# Redesigning a three-helix minibinder against a DUF497 protein

The target is a DUF497-containing protein from the Microgenomates group, possibly shown as a single domain. The binder is a 63-residue minibinder. Everything here, structures and outcomes alike, was computed by models; nothing was measured.

Target: MDTPDLVSDVEGFDWDEGNKEKNWIKHGVHWKESEEIFNDEPVYFLDQKHSVDEERIRVHGTTLKGRLLAMIFTVRQQRIRVISVRDQNKKERVRYKAYINSLKDNHEKTKKT

Starting design: NEEEVLKAILEVFSAIEEAFRKNGVSSEMVRQVLSYIFKKWRKKGYSLEEILFRLEIQYEFLQ

Computed backbone of the complex, before any changes:
């Protein structure tokens, strides 16, 4: 058993042609780039609580080619539904790099048990 | 002792879930996302201890 039995898991992404086209037209982000940021070191942030009636999570991450993206998503029927995705702005890049640096600094302090 | 590390991972999952719940995101949604990233990290070859380390840093960034 490689993982604990978790109740449910993300099975993939909830894309349709309109959703793919919107992010591409508006921000030049290909739908595959959106999926890539979950493959390396994504960091998740709390969104503004109760700003709307729908739950969502904000994530910052890196594409395979090194593009830094900021995304807001929800999960529906075990699939990630991208609400918006765009390039990180300057403030977001600073915070994301601080996260990456924390991984490096604390990696040297890996506990031995 | 993988069993002890797995228990620690689940405890960090619960802490992350509570942080999100206080901000209007259901535990079910958070667990789905955490399970997804856990599986991706295991597929990349990360040990359970390395995964625990990453989850602890993620939790720190929520504070």
């Amino acid at each position: 058993m490689d993982t604990p039995d978790l109740v449910s898991d993300v099975e993939g992404f909830d894309w349709d042609e309109g959703n793919k086209e919107k992010n591409w037209i508006k921000h030049g982000v290909h739908w595959k780039e959106s999926e890539e940021i979950f493959n390396d070191e994504p960091v998740y942030f709390l969104d503004q609580k109760h700003s709307v009636d729908e739950e969502r999570i904000r994530v910052h991450g890196t594409t395979l080619k090194g593009r830094l993206l900021a995304m807001i998503f929800t999960v529906r029927q075990q699939r990630i539904r991208v609400i918006s995705v765009r390039d990180q702005n300057k403030k977001e890049r600073v915070r994301y790099k601080a996260y990456i640096n924390s991984l490096k600094d604390n990696h040297e302090k890996t506990k031995k048990t | 002792n993988e069993e002890e590390v797995l228990k620690a991972i689940l405890e960090v999952f619960s802490a992350i879930e509570e942080a999100f719940r206080k901000n209007g995101v259901s535990s079910e949604m958070v667990r789905q996302v955490l399970s997804y990233i856990f599986k991706k990290w295991r597929k990349k070859g990360y040990s359970l201890e390395e995964i625990l380390f990453r989850l602890e840093i993620q939790y720190e960034f929520l504070q």

The starting design sat on the target with three helices. From helix 1, binder Phe20 pressed against target Phe45, Leu46 and Ile57. In helix 2, binder Met29 covered target Ile57, Thr74 and Val75, while Lys39 formed a salt bridge with target Asp9. In helix 3, binder Ile57 met target Tyr99 and Ser102, and Arg54 paired with target Glu41. Each design below was compared with the parent, meaning the best design up to that point.

## Trp41→Lys, Tyr46→Lys, Phe53→His

This design, with two new lysines and a histidine, was predicted to bind about as well as the starting design, which remained the parent. Binder Trp41 had hydrogen-bonded to the backbone of target Asp40; Lys41 formed a salt bridge with target Glu41 instead. Lys46 lost Tyr46's hydrogen bond to that same Glu41, and His53 kept only a faint touch on target Asn106, where Phe53 had packed. The new charge pairing may have offset the losses.

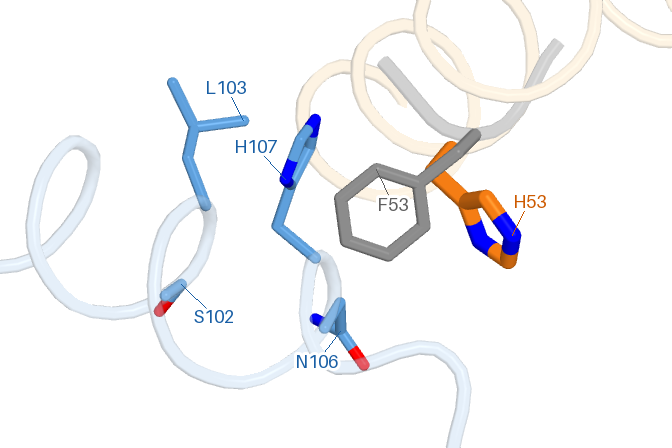
Binder Phe53→His, with the old side chain in gray, the new one in orange and target residues Ser102, Leu103, Asn106 and His107 in blue. Here and below, any dashes link polar atoms that lie close in one sampled model; the discussion ignores those that don't recur across predictions.

## Met29→Lys, Ser35→Asp, Gln58→Met

Adding Lys29, Asp35 and Met58 together made predicted binding weaker, so the parent stayed. Binder Met29 had covered target Ile57, Thr74 and Val75; Lys29 kept Val75 and gained a salt bridge with target Glu55, but gave up much of the non-polar contact. Met58 lost Gln58's hydrogen bond to the backbone of target Tyr44. A charged side chain probably suits the largely non-polar patch under position 29 less well, though the three mutations were not separated.

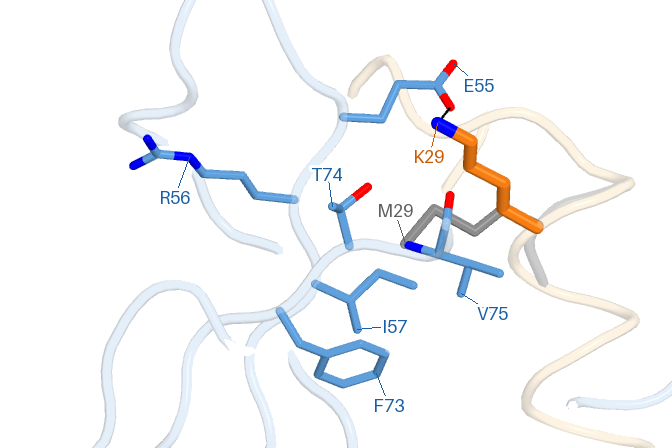
Binder Met29→Lys near target Glu55, Arg56, Ile57, Phe73, Thr74 and Val75.

## Tyr46→Phe, Leu62→Pro

With Phe46 and Pro62, predicted binding was essentially unchanged, and the parent was kept. Phe46 could not keep Tyr46's hydrogen bond to target Glu41. Leu62 had packed on target Phe45, a contact Pro62 lost, but neighboring binder Gln63 took over that packing and hydrogen-bonded to the backbone of target Leu46. That takeover may explain the lack of change.

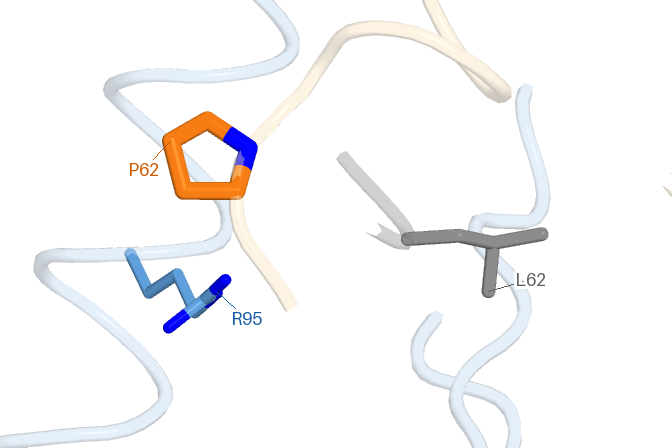
Binder Leu62→Pro near target Arg95, with the old binder laid onto the new pose.

## Met29→Ile, Gln32→Met, Lys40→Asp

The design carrying Ile29, Met32 and Asp40 was predicted to bind more tightly, and it became the new parent. Ile29 touched less of the target than Met29 had, keeping Glu55 and Val75. Met32 reached further than Gln32, adding target Asp9, Val75 and Gln78 to Ser8. Asp40 lost Lys40's contacts with target Phe38 and Asn39. The wider reach of Met32 is a plausible contributor, but the mutations arrived together and none can be credited alone.

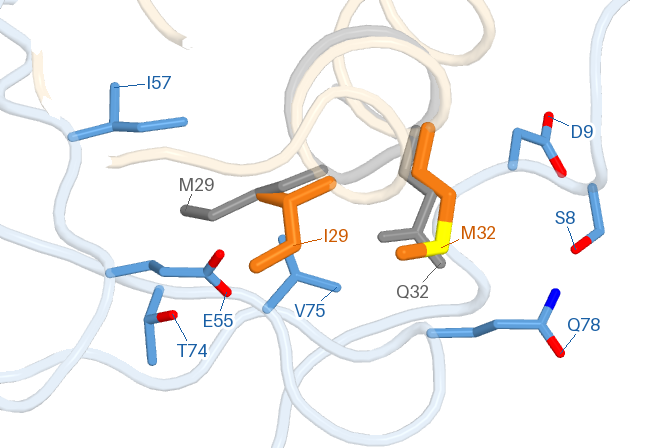
Binder Met29→Ile and Gln32→Met near target Ser8, Asp9, Glu55, Ile57, Thr74, Val75 and Gln78.

## Glu2→Tyr, Phe20→His

Putting Tyr at position 2 and His at position 20 made predicted binding far weaker, so the parent was retained. The model could not place this binder reliably, which leaves no new contacts to compare. In the parent, binder Glu2 had no lasting contact, whereas Phe20 packed on target Phe45, Leu46 and Ile57. Histidine is smaller and more polar than phenylalanine, a likely poor match for that greasy surface.

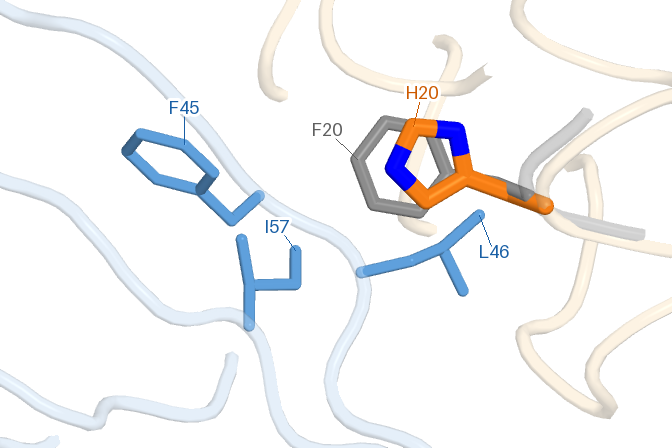
Binder Phe20→His near target Phe45, Leu46 and Ile57.

## Val25→Asn, Ile57→Val

With Asn25 and Val57 in place, the design was predicted to bind more weakly than the parent, which stood. Asn25, in the loop after helix 1, kept target Glu55 but lost Ile57 of the target. In helix 3, binder Val57 still met target Tyr99 and Leu103 but no longer Ser102. Both changes trimmed non-polar contact, which may explain the drop, though their shares are unknown.

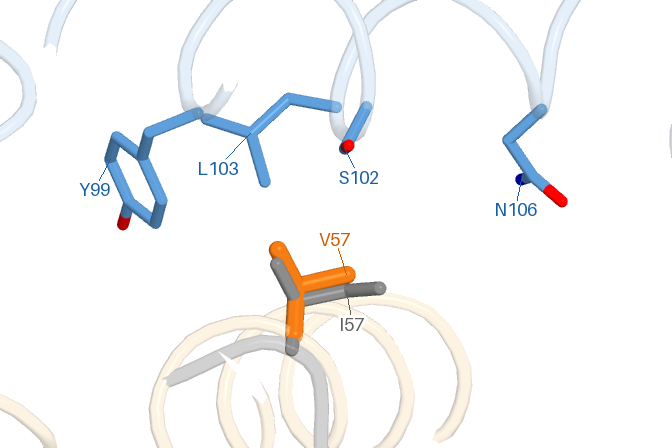
Binder Ile57→Val near target Tyr99, Ser102, Leu103 and Asn106.

## Ile29→Met, Tyr36→Val

Returning Met to position 29 while placing Val at 36 left predicted binding about level, and the parent did not change. Met29 regained target Ile57, Phe73 and Thr74 alongside Glu55 and Val75. Val36 still packed on target Val10, as Tyr36 had. Both are non-polar options at position 29, so the patch may accept either, unless one mutation masked the other.

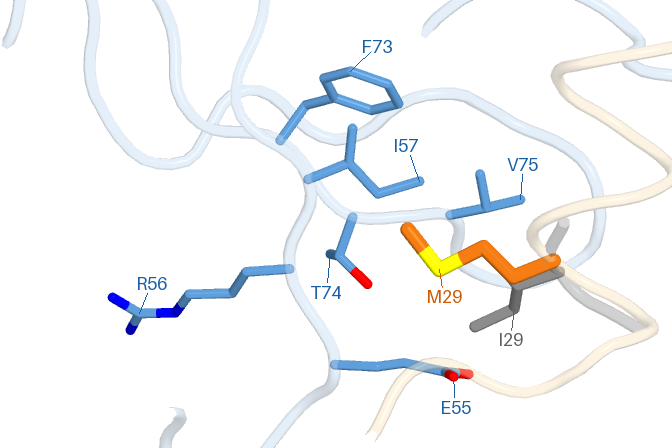
Binder Ile29→Met near target Glu55, Arg56, Ile57, Phe73, Thr74 and Val75.

## Asn23→His, Ile37→Gln

The pairing of His23 with Gln37 gave no clear change in predicted binding; the parent carried on. His23 still packed on target Leu46 but lost Asn23's hydrogen bond to the backbone of target Asp47. Gln37 exchanged Ile37's packing on target Tyr44 for a hydrogen bond to it, and also packed on target Pro42. A polar gain at 37 may have balanced the polar loss at 23.

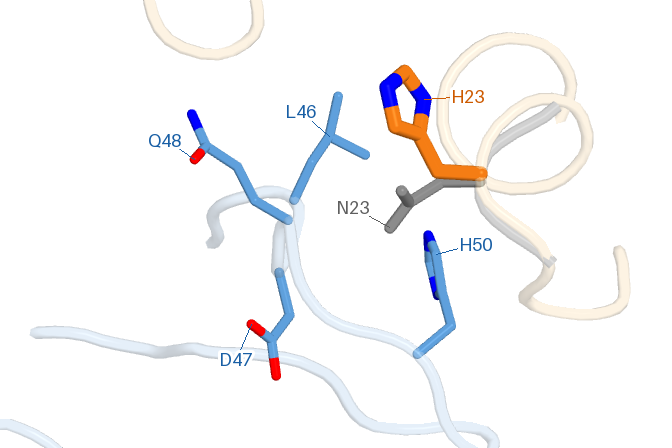
Binder Asn23→His near target Leu46, Asp47, Gln48 and His50.

## Ile37→Gln, Phe53→His

Combining Gln37 with His53 gave stronger predicted binding, and this design became the new parent. Gln37 again packed on target Pro42 and hydrogen-bonded to target Tyr44. His53 gave up Phe53's packing on target Leu103 but added a hydrogen bond to Asn106 while still packing on it. The new polar contacts may have helped. Each mutation had shown no clear gain in other company, so the credit belongs to the pair.

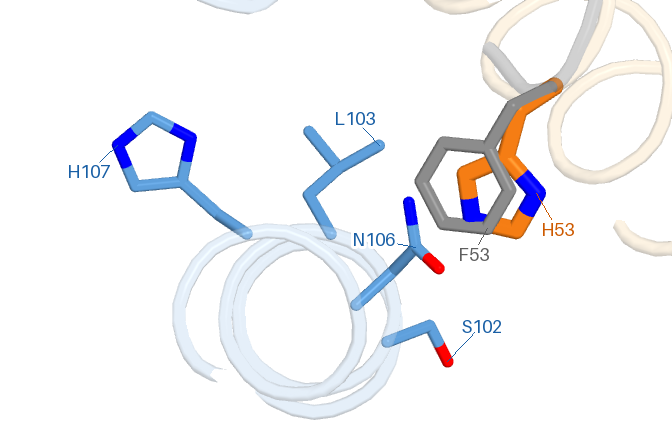
Binder Phe53→His near target Ser102, Leu103, Asn106 and His107.

## Gly24→Tyr, Glu50→Thr, Gln63→Tyr

Tyr24, Thr50 and Tyr63 together left predicted binding roughly where it was, so the parent stayed. Tyr24 and Thr50 sat where the parent had made only marginal contact. Tyr63 kept the backbone hydrogen bond to target Arg95 and added packing on target Leu46, while the unchanged Gln37 lost its hydrogen bond to target Tyr44. These shifts may simply have cancelled out.

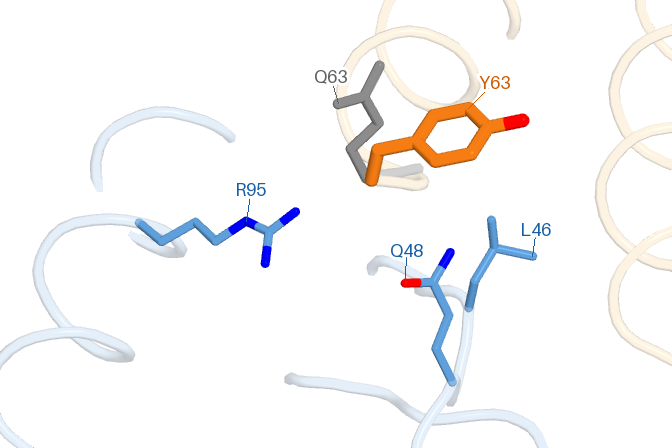
Binder Gln63→Tyr near target Leu46, Gln48 and Arg95.

## Asp40→Ser, Ile57→Thr, Gln58→Trp

This trio, Ser40, Thr57 and Trp58, was predicted to bind far more weakly, and the parent was kept. Surprisingly, the mutated residues held their contacts: Thr57 still met target Tyr99, Ser102 and Leu103, and Trp58 still packed on target Val43 and Tyr44 and hydrogen-bonded to Tyr44's backbone. Elsewhere, binder Leu10 lost target Pro4. Thr57 is more polar than Ile57, which may have hurt, but the contacts don't explain so large a drop.

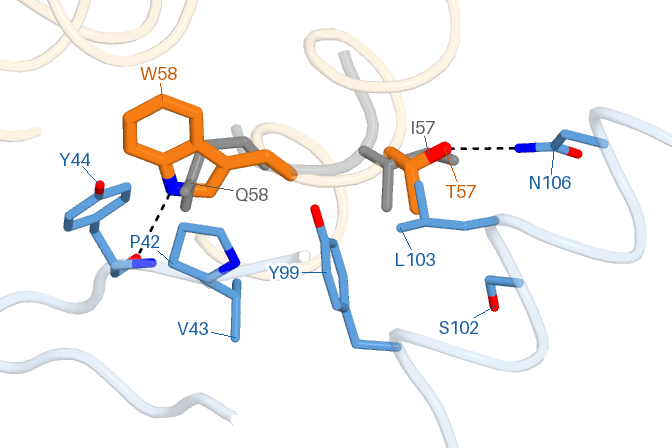
Binder Ile57→Thr and Gln58→Trp near target Pro42, Val43, Tyr44, Tyr99, Ser102, Leu103 and Asn106.

## Phe20→Val, Leu62→Phe

Moving the phenylalanine's bulk from position 20 to 62 weakened predicted binding, leaving the parent in place. Val20 held on to target Leu46 but lost Phe45 and Ile57. Phe62 packed on target Tyr44, Phe45 and Leu46, though the backbone pairing of Leu62 with Leu46 was gone. The smaller Val20 probably filled its site less well, a loss Phe62 did not make up.

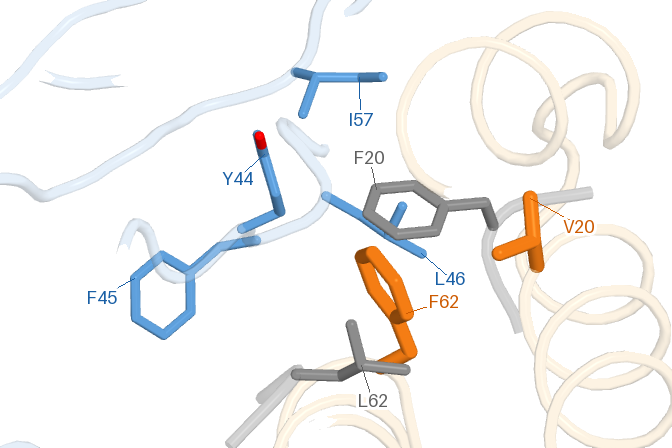
Binder Phe20→Val and Leu62→Phe near target Tyr44, Phe45, Leu46 and Ile57.

## Ala19→Gly, Ile29→Val

With Gly19 and Val29, the design was predicted to bind far more weakly, so the parent held. Gly19 grazed target Leu46 just as Ala19 had. Val29 kept target Val75 but lost Glu55, and binder Gln58 shifted from the backbone of target Tyr44 to Tyr99. Val's smaller side chain may account for part of this, but the contacts leave the size of the drop unexplained.

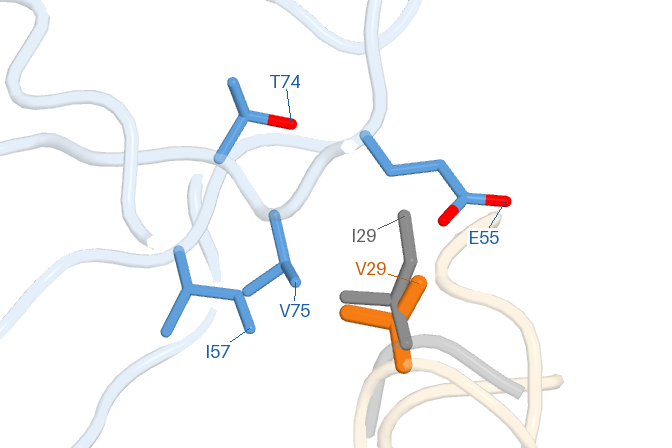
Binder Ile29→Val near target Glu55, Ile57, Thr74 and Val75.

## Arg31→Ser, Gln63→Glu

Ser31 and Glu63 brought no real change in predicted binding, and the parent remained. Arg31 had no lasting contact to lose, and Ser31 only grazed target Val7. At position 63 the hydrogen bond to target Arg95 comes from the binder's backbone, so it survived the new side chain, a likely reason the swap was tolerated.

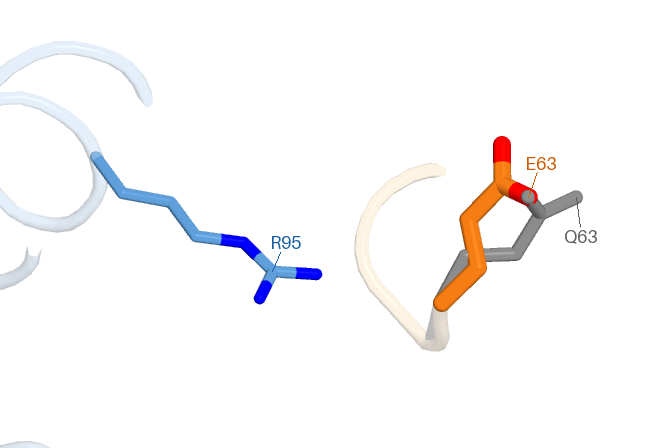
Binder Gln63→Glu near target Arg95.

## Phe20→Tyr, Gly24→Asn

The design with Tyr20 and Asn24 was predicted to bind about as well as the parent, which was not replaced. Tyr20 kept packing on target Phe45, Leu46 and Ile57 and added a hydrogen bond to Phe45's backbone. Asn24 only brushed target Glu55, as Gly24 had. Tyr keeps the aromatic bulk of Phe, which probably explains the tolerance, while binder His53 lost its hydrogen bond to target Asn106.

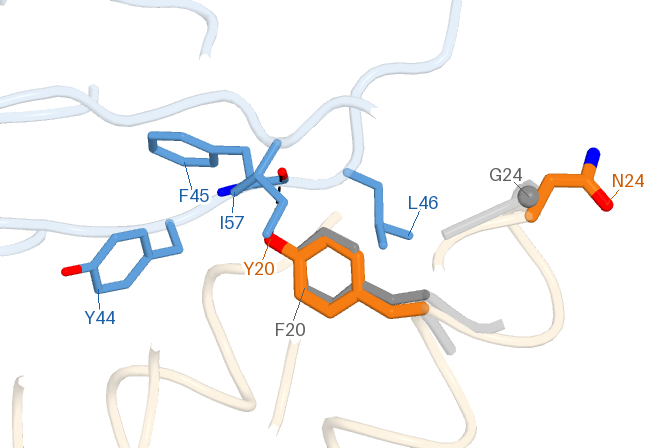
Binder Phe20→Tyr and Gly24→Asn near target Tyr44, Phe45, Leu46 and Ile57.

## Leu10→Asp, Tyr36→Phe, Gln37→Asn

Asp10, Phe36 and Asn37 together gave weaker predicted binding, and the parent stayed. Asp10 still touched target Pro4, and Phe36 still packed on target Val10. Asn37 kept the hydrogen bond to target Tyr44 but lost Pro42, perhaps because its side chain is shorter than Gln37's. The design does not show which mutation cost most.

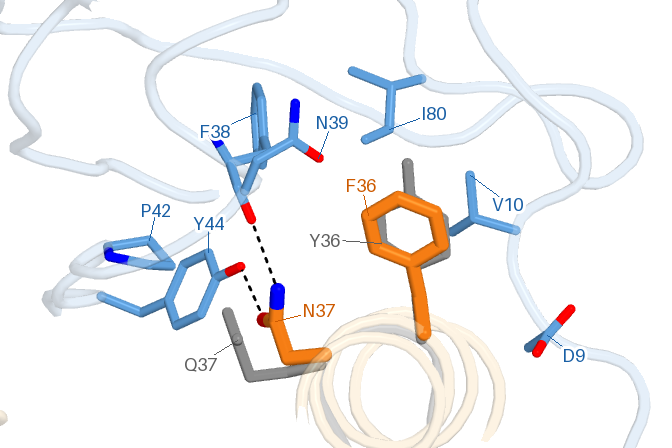
Binder Tyr36→Phe and Gln37→Asn near target Asp9, Val10, Phe38, Asn39, Pro42, Tyr44 and Ile80.

## Met32→Gln, His53→Phe

Restoring Gln32 and Phe53 produced no clear change in predicted binding, so the parent was kept. Gln32 still packed on target Asp9 and Gln78 but lost Val75. Phe53 had no lasting contact, whereas His53 had packed on and hydrogen-bonded to target Asn106. The contacts favor the parent, yet the prediction did not follow them.

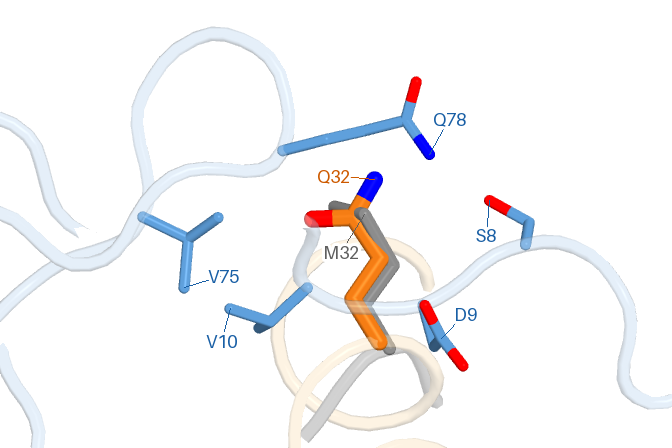
Binder Met32→Gln near target Ser8, Asp9, Val10, Val75 and Gln78.

## The best design

The best design was the one that introduced Gln37 and His53 on top of Ile29, Met32 and Asp40. It was predicted to bind far more tightly than the starting design, with a confidently modelled interface.

Best design: NEEEVLKAILEVFSAIEEAFRKNGVSSEIVRMVLSYQFKDWRKKGYSLEEILHRLEIQYEFLQ

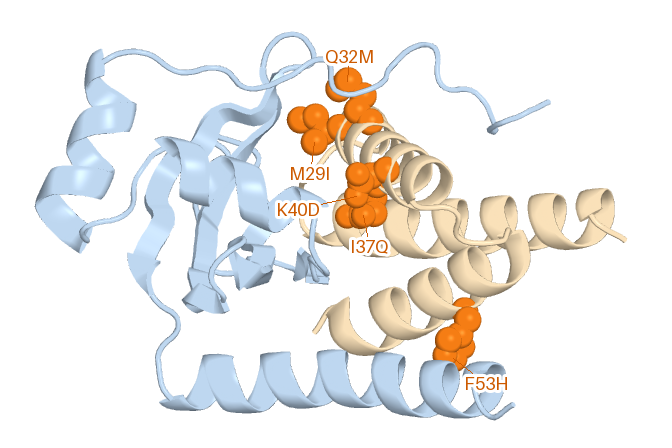
The whole final complex, target pale blue and binder pale orange, with side chains that differ from the start shown as orange spheres.

## What this target wants from a binder

The predictions favor a large aromatic residue at binder position 20, against target Phe45, Leu46 and Ile57. Phe and Tyr both served, while designs with His or Val there fell back. At position 29, Ile and Met both looked workable; designs with Lys or Val did worse, always alongside other mutations. Ile is the safest choice at 57, facing target Tyr99, Ser102 and Leu103, since designs with Val or Thr lost ground.

Gln suits position 37, where it reaches target Pro42 and Tyr44, though its benefit appeared only together with His53. Met32 also arrived in a winning combination, but reverting it and His53 together changed little, so neither looks essential. Keeping Leu10, Val25 and Gln58 is sensible, with the caveat that their replacements were tested only in groups.

Positions 24, 31 and 63 appear forgiving, the last because its contact with target Arg95 runs through the backbone. Binder Lys39 and Arg54, which pair with target Asp9 and Glu41, were never varied; their opposite charges make them reasonable to keep. Above all, the predictions advise against shrinking the non-polar side chains at the center of the interface or making them polar.